Client: What is the target?

Consultant: A GNAT family N-acetyltransferase from Bacillota, possibly just one domain. The site spans strands and loops rich in acidic and aromatic residues.

Client: The target sequence is: MTELKLKDIIEEDSYNSYEFEIYADGEKVGAANVMAENEDDDHAYVERIDINSGQQNRGYGTDALRQLSDKWYGIEIAPDNPDAQRLYARLGEESSWEDACYIDQGYGVYRI

The starting nanobody is: QVQLQESGGGLVQAGGSLRLSCAASGTTRRILIMGWYRQAPGKEREFVATISSIGSTLYADSVKGRFTISRDNAKNTVYLQMNSLKPEDTAVYYCAVLVFSRRSQRYWGQGTQVTVSS

Folding the sequences together gives this model.
Amino acid sequence: MTELKLKDIIEEDSYNSYEFEIYADGEKVGAANVMAENEDDDHAYVERIDINSGQQNRGYGTDALRQLSDKWYGIEIAPDNPDAQRLYARLGEESSWEDACYIDQGYGVYRI
Amino acid sequence: QVQLQESGGGLVQAGGSLRLSCAASGTTRRILIMGWYRQAPGKEREFVATISSIGSTLYADSVKGRFTISRDNAKNTVYLQMNSLKPEDTAVYYCAVLVFSRRSQRYWGQGTQVTVSS
Repeated sequence: MTELKLKDIIEEDSYNSYEFEIYADGEKVGAANVMAENEDDDHAYVERIDINSGQQNRGYGTDALRQLSDKWYGIEIAPDNPDAQRLYARLGEESSWEDACYIDQGYGVYRI
Repeated sequence: QVQLQESGGGLVQAGGSLRLSCAASGTTRRILIMGWYRQAPGKEREFVATISSIGSTLYADSVKGRFTISRDNAKNTVYLQMNSLKPEDTAVYYCAVLVFSRRSQRYWGQGTQVTVSS
């Protein structure tokens, strides 16, 4: 189980960038950067999610993504490797969002 | 409306190289993902490569190691460097972008022909 701690909000003209730190058992295990128009928006794009080297493959990224999806009622994310692509495809299939599991003609973008 | 202009296609001998470009205009919103797709006669359109606004890339297995995608965020332009071209790479190549919005919007170019002769 992870805890997300919002550390910064960077305001832009057409969206905000939300910077989170990811904790497990009180230890920082990663970070995420999320784009949304505001905190009350009903979708967001995860621009970056990183789990610290040596702490990967423990479900921390998955747990963090689920919490982010719950917060914004769905998120969009693009994988940068095959393991990430398989994970995001599975999470999209498990989601209850109306248009979950979104592979738009090979964009490599998933909604989870 | 977002407009996409592809360029750089043409005829090339097998083993040769081409560089495709695609410039996006008509929006001030952030372009999240830029990418390339291709469609050969009688086949479905297939994914080639994508690049995110922070530089993360994804490639189809059939082009990995031969093609390189890059982007210039200041120009809203994406590039595809295609090396070691094979006749099987012959297709119309389409640029596509995903623009950030409440329901992120997808836009496609009109395509540029790449023909690789043996």

Numbering runs sequentially along each chain, without an antibody scheme.

Consultant: Every structure and effect on binding here comes from computation, not experiment. Changes are always to the binder, and the baseline is the best design so far.

Client: The start has no reliable pose, so its contacts are unknown. True or false: F100V/R106I, in CDR3, would boost predicted affinity.

Consultant: False; it goes down. The variant has no dependable pose either, leaving the cause open.

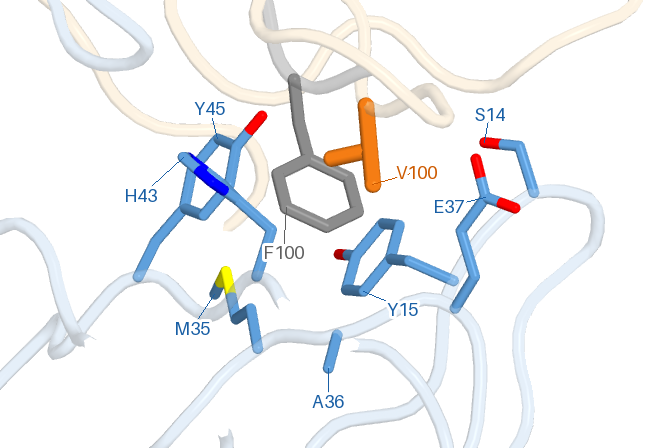
F100V, with the old side chain gray, the new one orange, and target residues including Tyr15, Met35 and Tyr45 blue. These views use one predicted model apiece and draw its polar contacts as dashes; the description keeps to bonds found in a majority of the models.

Client: Would S101G/S104G, also in CDR3, be predicted to bind better or worse than the baseline?

Consultant: Worse. Glycines can loosen a loop, but there is no trustworthy pose to check that against.

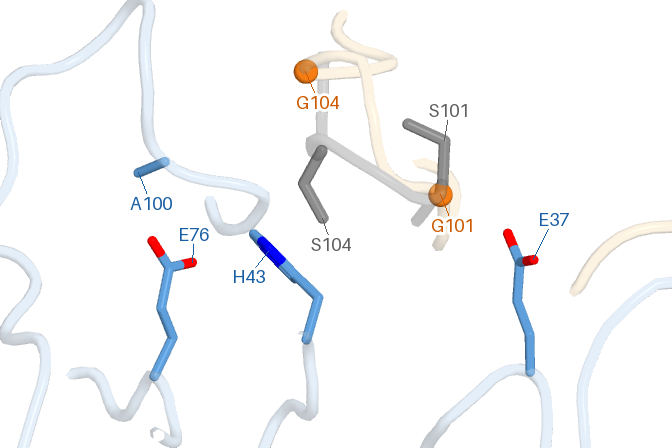
S101G/S104G with target Glu37, His43 and Glu76.

Client: Is modelled binding worse or better with S53P/R103K, in CDR2 and CDR3?

Consultant: Worse. Placement stays uncertain, so contacts cannot say why.

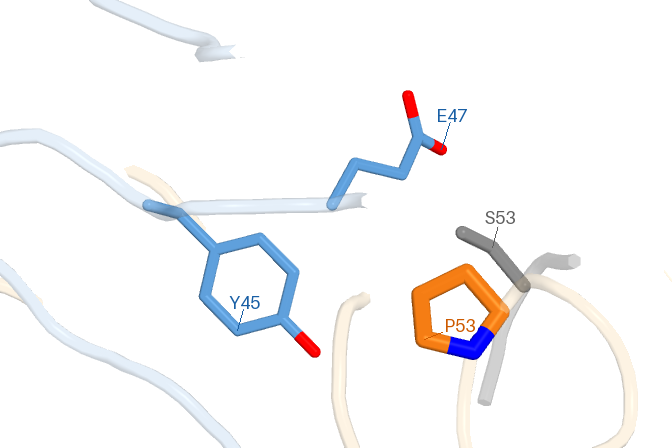
S53P with target Tyr45 and Glu47.

Client: True or false: R29F/R106E, in CDR1 and CDR3, would raise computed affinity.

Consultant: False; it stays about level, still without a settled pose. We keep the start.

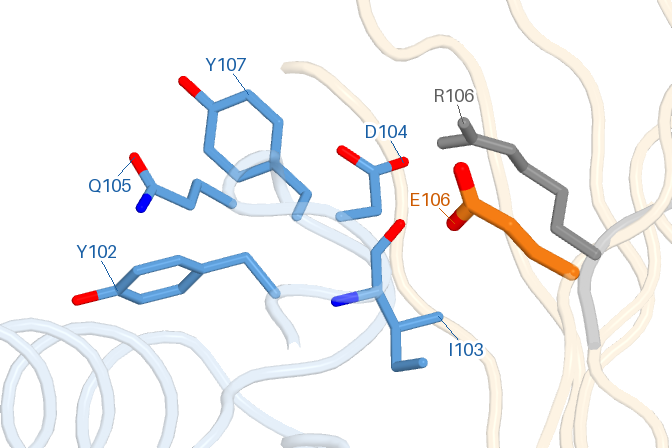
R106E with target Tyr102, Ile103 and Asp104.

Client: Would L98V/R106D, both in CDR3, be expected to bind better or worse?

Consultant: Better, and it becomes the baseline. A pose emerges, with binder Val98 against target Ile103 and Val109, while Asp106 only grazes target Tyr102 and Ile103. Compact valine may suit this hydrophobic patch, though neither change is isolated.

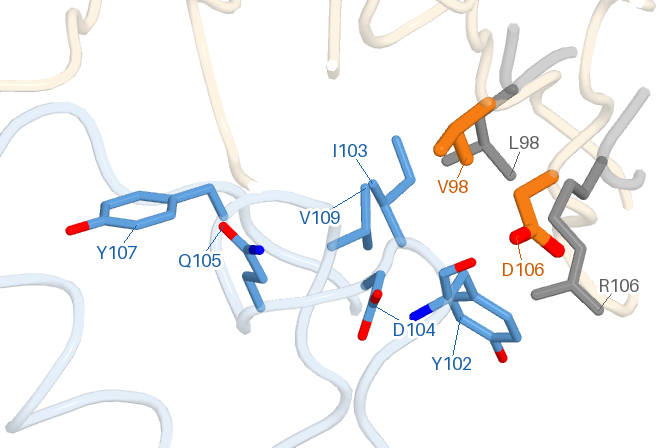
L98V/R106D with target Tyr102, Ile103 and Val109.

Client: In CDR1, Arg30 hydrogen-bonds to target Tyr15, lies against Tyr15 and Met35, and forms a salt bridge with Glu47. Binder Phe100 contacts target Met35, His43 and Tyr45. Is predicted binding worse or better with R30K/F100L?

Consultant: Worse, and the pose becomes unreliable. Leucine may cover that surface less well than an aromatic ring, but either change could be responsible.

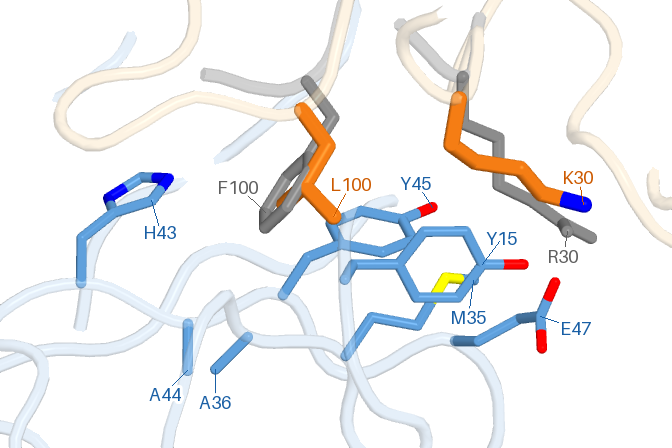
R30K/F100L with target Tyr15, Met35, Tyr45 and Glu47.

Client: Arg30 has those same partners, and Ser101's backbone hydrogen-bonds to target His43. True or false: R30K/S101G would boost modelled affinity.

Consultant: True, and both carry forward. Lysine keeps arginine's contacts, including the charge pairing with target Glu47, and glycine keeps the backbone bond. Contacts don't explain the gain, but it casts suspicion on F100L in the previous round.

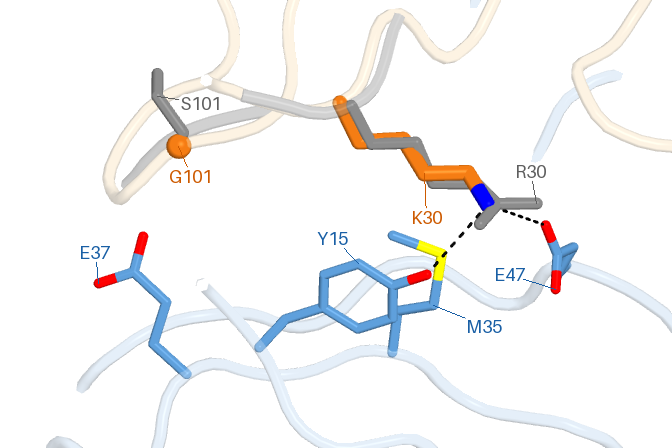
R30K/S101G with target Tyr15, Met35 and Glu47.

Client: Val98 rests on target Ile103 and Val109, and Gly101 bonds to His43. Would V98L/G101S be predicted to bind better or worse?

Consultant: Worse. Leu98 retains only target Val109, while Ser101 keeps the backbone bond. Binder Ile33, Leu58 and Ser104 lose contacts, although Phe100 gains target Tyr15. The longer leucine may shift how the binder sits.

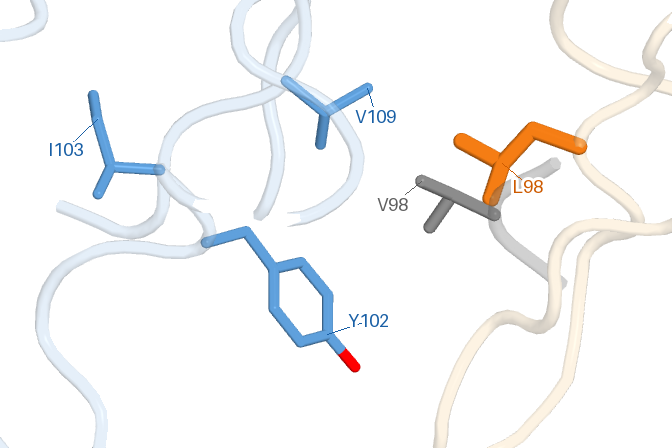
V98L with target Tyr102, Ile103 and Val109.

Client: Leu58 in CDR2 contacts target Asn81 and Tyr107, and Asp106 contacts target Tyr102. Is computed binding worse or better with L58F/D106K?

Consultant: Neither; about the same, so the baseline stays. Phe58 adds target Asp80 and Pro82, while Lys106 just brushes target Asp104. Charge at 106 may matter little, unless the two changes offset each other.

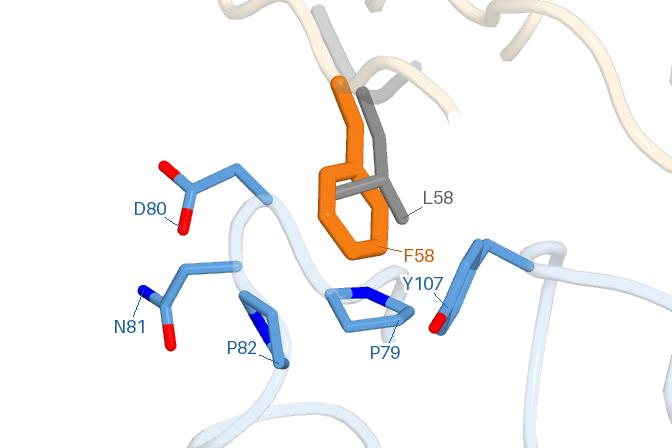
L58F with target Asp80, Asn81, Pro82 and Tyr107.

Client: Ile33 in CDR1 leans on target Ala78, and Ser52 in CDR2 has no consistent partner. True or false: I33V/S52T would raise predicted affinity.

Consultant: True, giving a new baseline. Val33 meets target Val109, and Thr52 skims target Tyr45 and Ala78. Binder Leu58 gains target Pro82 and Ser104 gains a hydrogen bond to His43, though two backbone bonds disappear. The small branched pair may let the surfaces settle together.

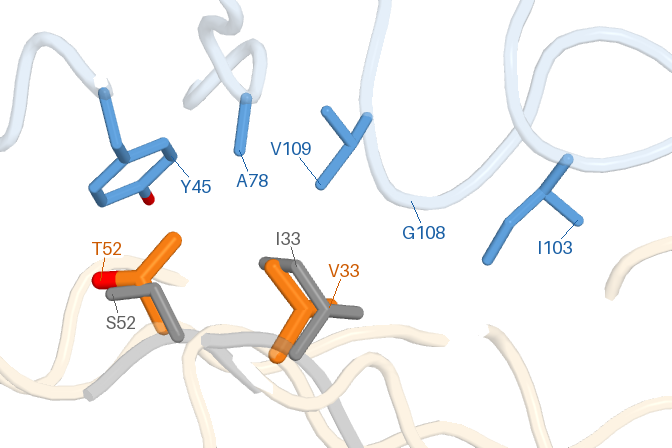
I33V/S52T with target Tyr45, Ala78 and Val109.

Client: Leu32 in CDR1 covers target Met35 and Tyr45, and Leu58 covers Pro79, Asn81 and Pro82. Would L32V/L58E be expected to bind better or worse?

Consultant: Far worse. Val32 loses target Met35, and Glu58 trades its partners for target Tyr107. Valine is probably too short here, and a carboxylate may be unwelcome near the target's prolines and Asp80.

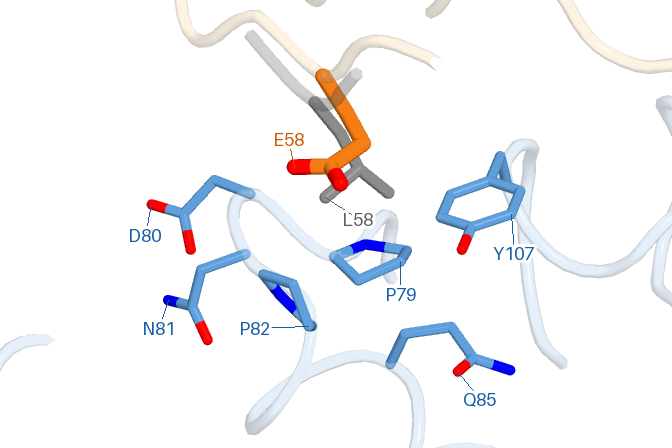
L58E with target Pro79, Asp80, Asn81, Pro82 and Tyr107.

Client: Thr57 in CDR2 grazes target Asp80, and Val98 sits against Tyr102, Ile103 and Val109. Is modelled binding worse or better with T57Y/V98P?

Consultant: Much worse, with no credible pose. Proline lacks a backbone NH and could distort the base of CDR3, though the tyrosine may contribute.

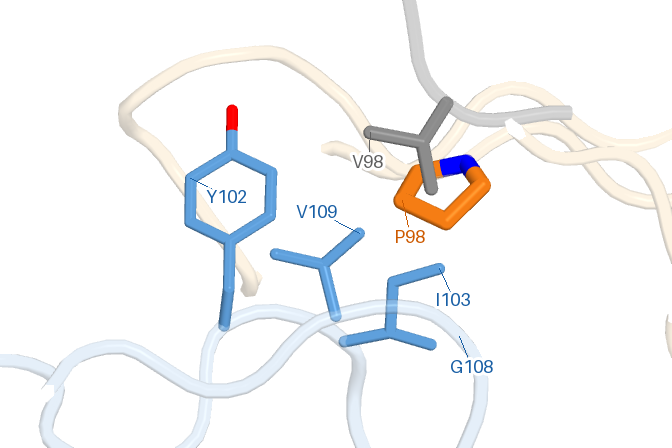
V98P laid onto the earlier design's pose, with target Tyr102, Ile103 and Val109.

Client: Ser56 in CDR2 lightly touches target Asp80, and Phe100 spans Tyr15, Met35, His43 and Tyr45. True or false: S56Y/F100Q would boost computed affinity.

Consultant: False; it falls steeply, and the pose is again uncertain. Polar glutamine is likely a poor substitute for the ring, but bulk at 56 could also hurt.

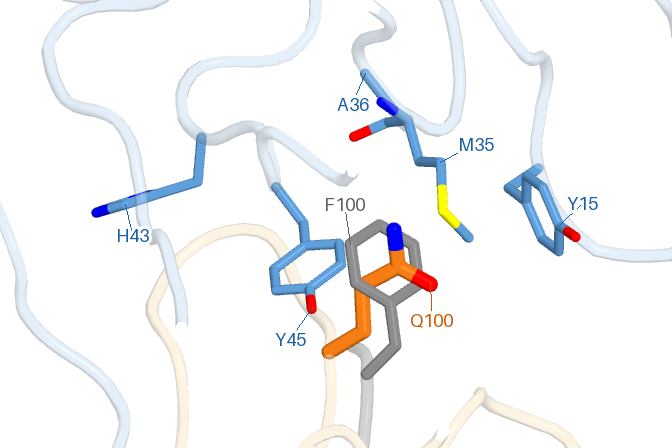
F100Q with target Tyr15, Met35, His43 and Tyr45.

Client: Thr52 skims target Tyr45 and Ala78, and Thr57 skims Asp80. Would T52M/T57Y be predicted to bind better or worse?

Consultant: Worse. Met52 reaches target Ala78 and Asp80, while Tyr57 still hardly meets Asp80. Binder Phe100 gains target Ala36, but it and Ser104 lose His43, and Ile54 loses Arg48. The added bulk may displace useful contacts.

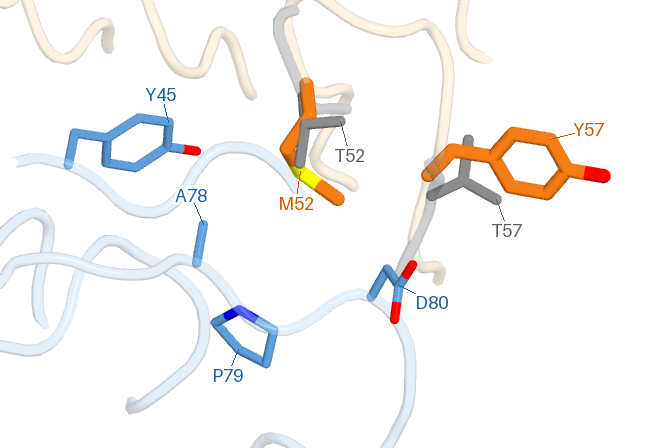
T52M/T57Y with target Tyr45, Ala78 and Asp80.

Client: In CDR3, Ser104 hydrogen-bonds to target His43 and Glu76, while Gln105 has no regular partner. Is expected binding worse or better with S104D/Q105K?

Consultant: Better, and both are kept. Asp104 makes no lasting contact, but Lys105 forms a salt bridge with target Glu76 and lies against Tyr102. Binder Phe100 adds target Ala36 and Glu37. The new charge pair plausibly helps offset the lost bonds, which include binder Arg29's salt bridge to Glu37 and Gly101's bond to His43.

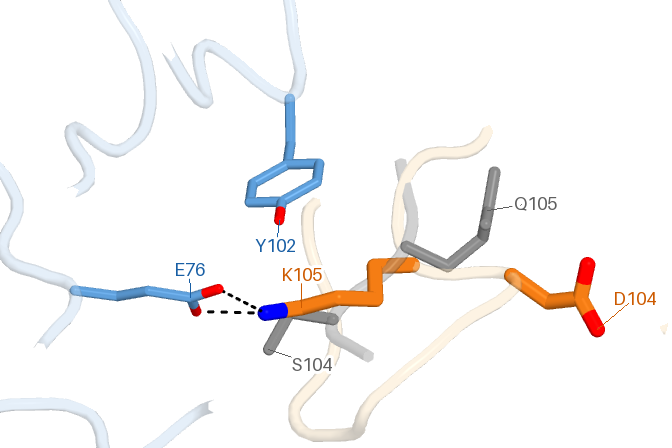
S104D/Q105K with target Glu76 and Tyr102, the old binder laid onto the new pose.

Client: Ile54 in CDR2 rests on target Glu47 and Arg48, and Leu58 on Asn81 and Pro82. True or false: I54F/L58Y would raise predicted affinity.

Consultant: False; it drops sharply. Phe54 keeps the same partners and Tyr58 adds target Pro79 and Asp80, while binder Phe100 loses Glu37. Contacts hardly explain so large a fall. A ring at 58 seemed tolerable earlier, so crowding at 54 or the added hydroxyl may be the cause.

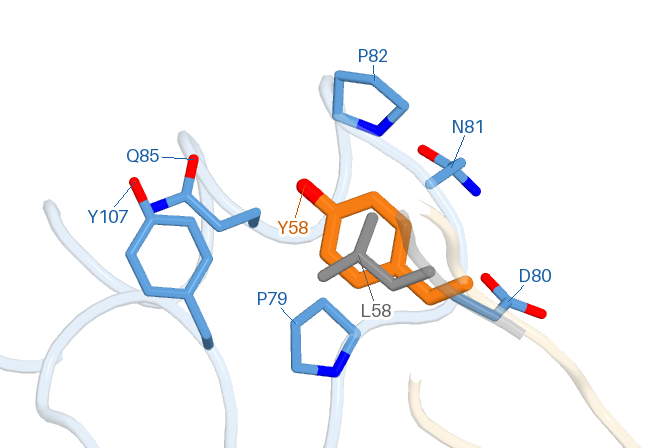
L58Y with target Pro79, Asp80, Asn81 and Pro82.

Client: Which design is best overall?

Consultant: The one carrying R30K/I33V/S52T/L98V/S101G/S104D/Q105K/R106D. It is predicted to bind far better than the start, with a moderately confident interface.

Its sequence is: QVQLQESGGGLVQAGGSLRLSCAASGTTRKILVMGWYRQAPGKEREFVATITSIGSTLYADSVKGRFTISRDNAKNTVYLQMNSLKPEDTAVYYCAVVVFGRRDKDYWGQGTQVTVSS

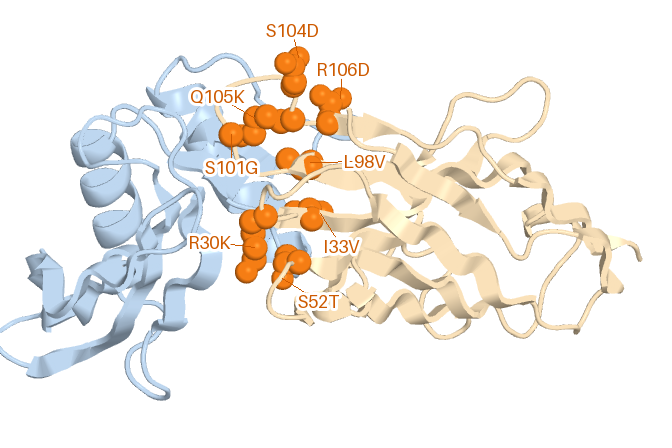
The final complex, target pale blue and binder pale orange, with side chains that differ from the start as orange spheres.

Client: What does this target want from a binder?

Consultant: The predictions favor two hydrophobic anchors. Aromatic Phe100, with Leu32 alongside, covers the surface around target Met35 and Tyr45. Compact Val98 and framework Tyr37 and Trp108 gather around target Ile103.

They also favor positive side chains facing the target's acids: binder Lys30 to Glu47, Arg102 to Asp42, Lys105 to Glu76 and framework Arg45 to Asp104. In CDR2, Ser53 hydrogen-bonds to target Glu47, aliphatic Ile54 lies on Glu47 and Arg48, and Leu58 meets Asn81 and Pro82.

Changes came in pairs, so individual blame is tentative. Still, the predictions argue against losing the ring at 100, shortening Leu32, placing leucine or proline at 98 or an acid at 58, and adding bulk at 52, 54, 56 or 57.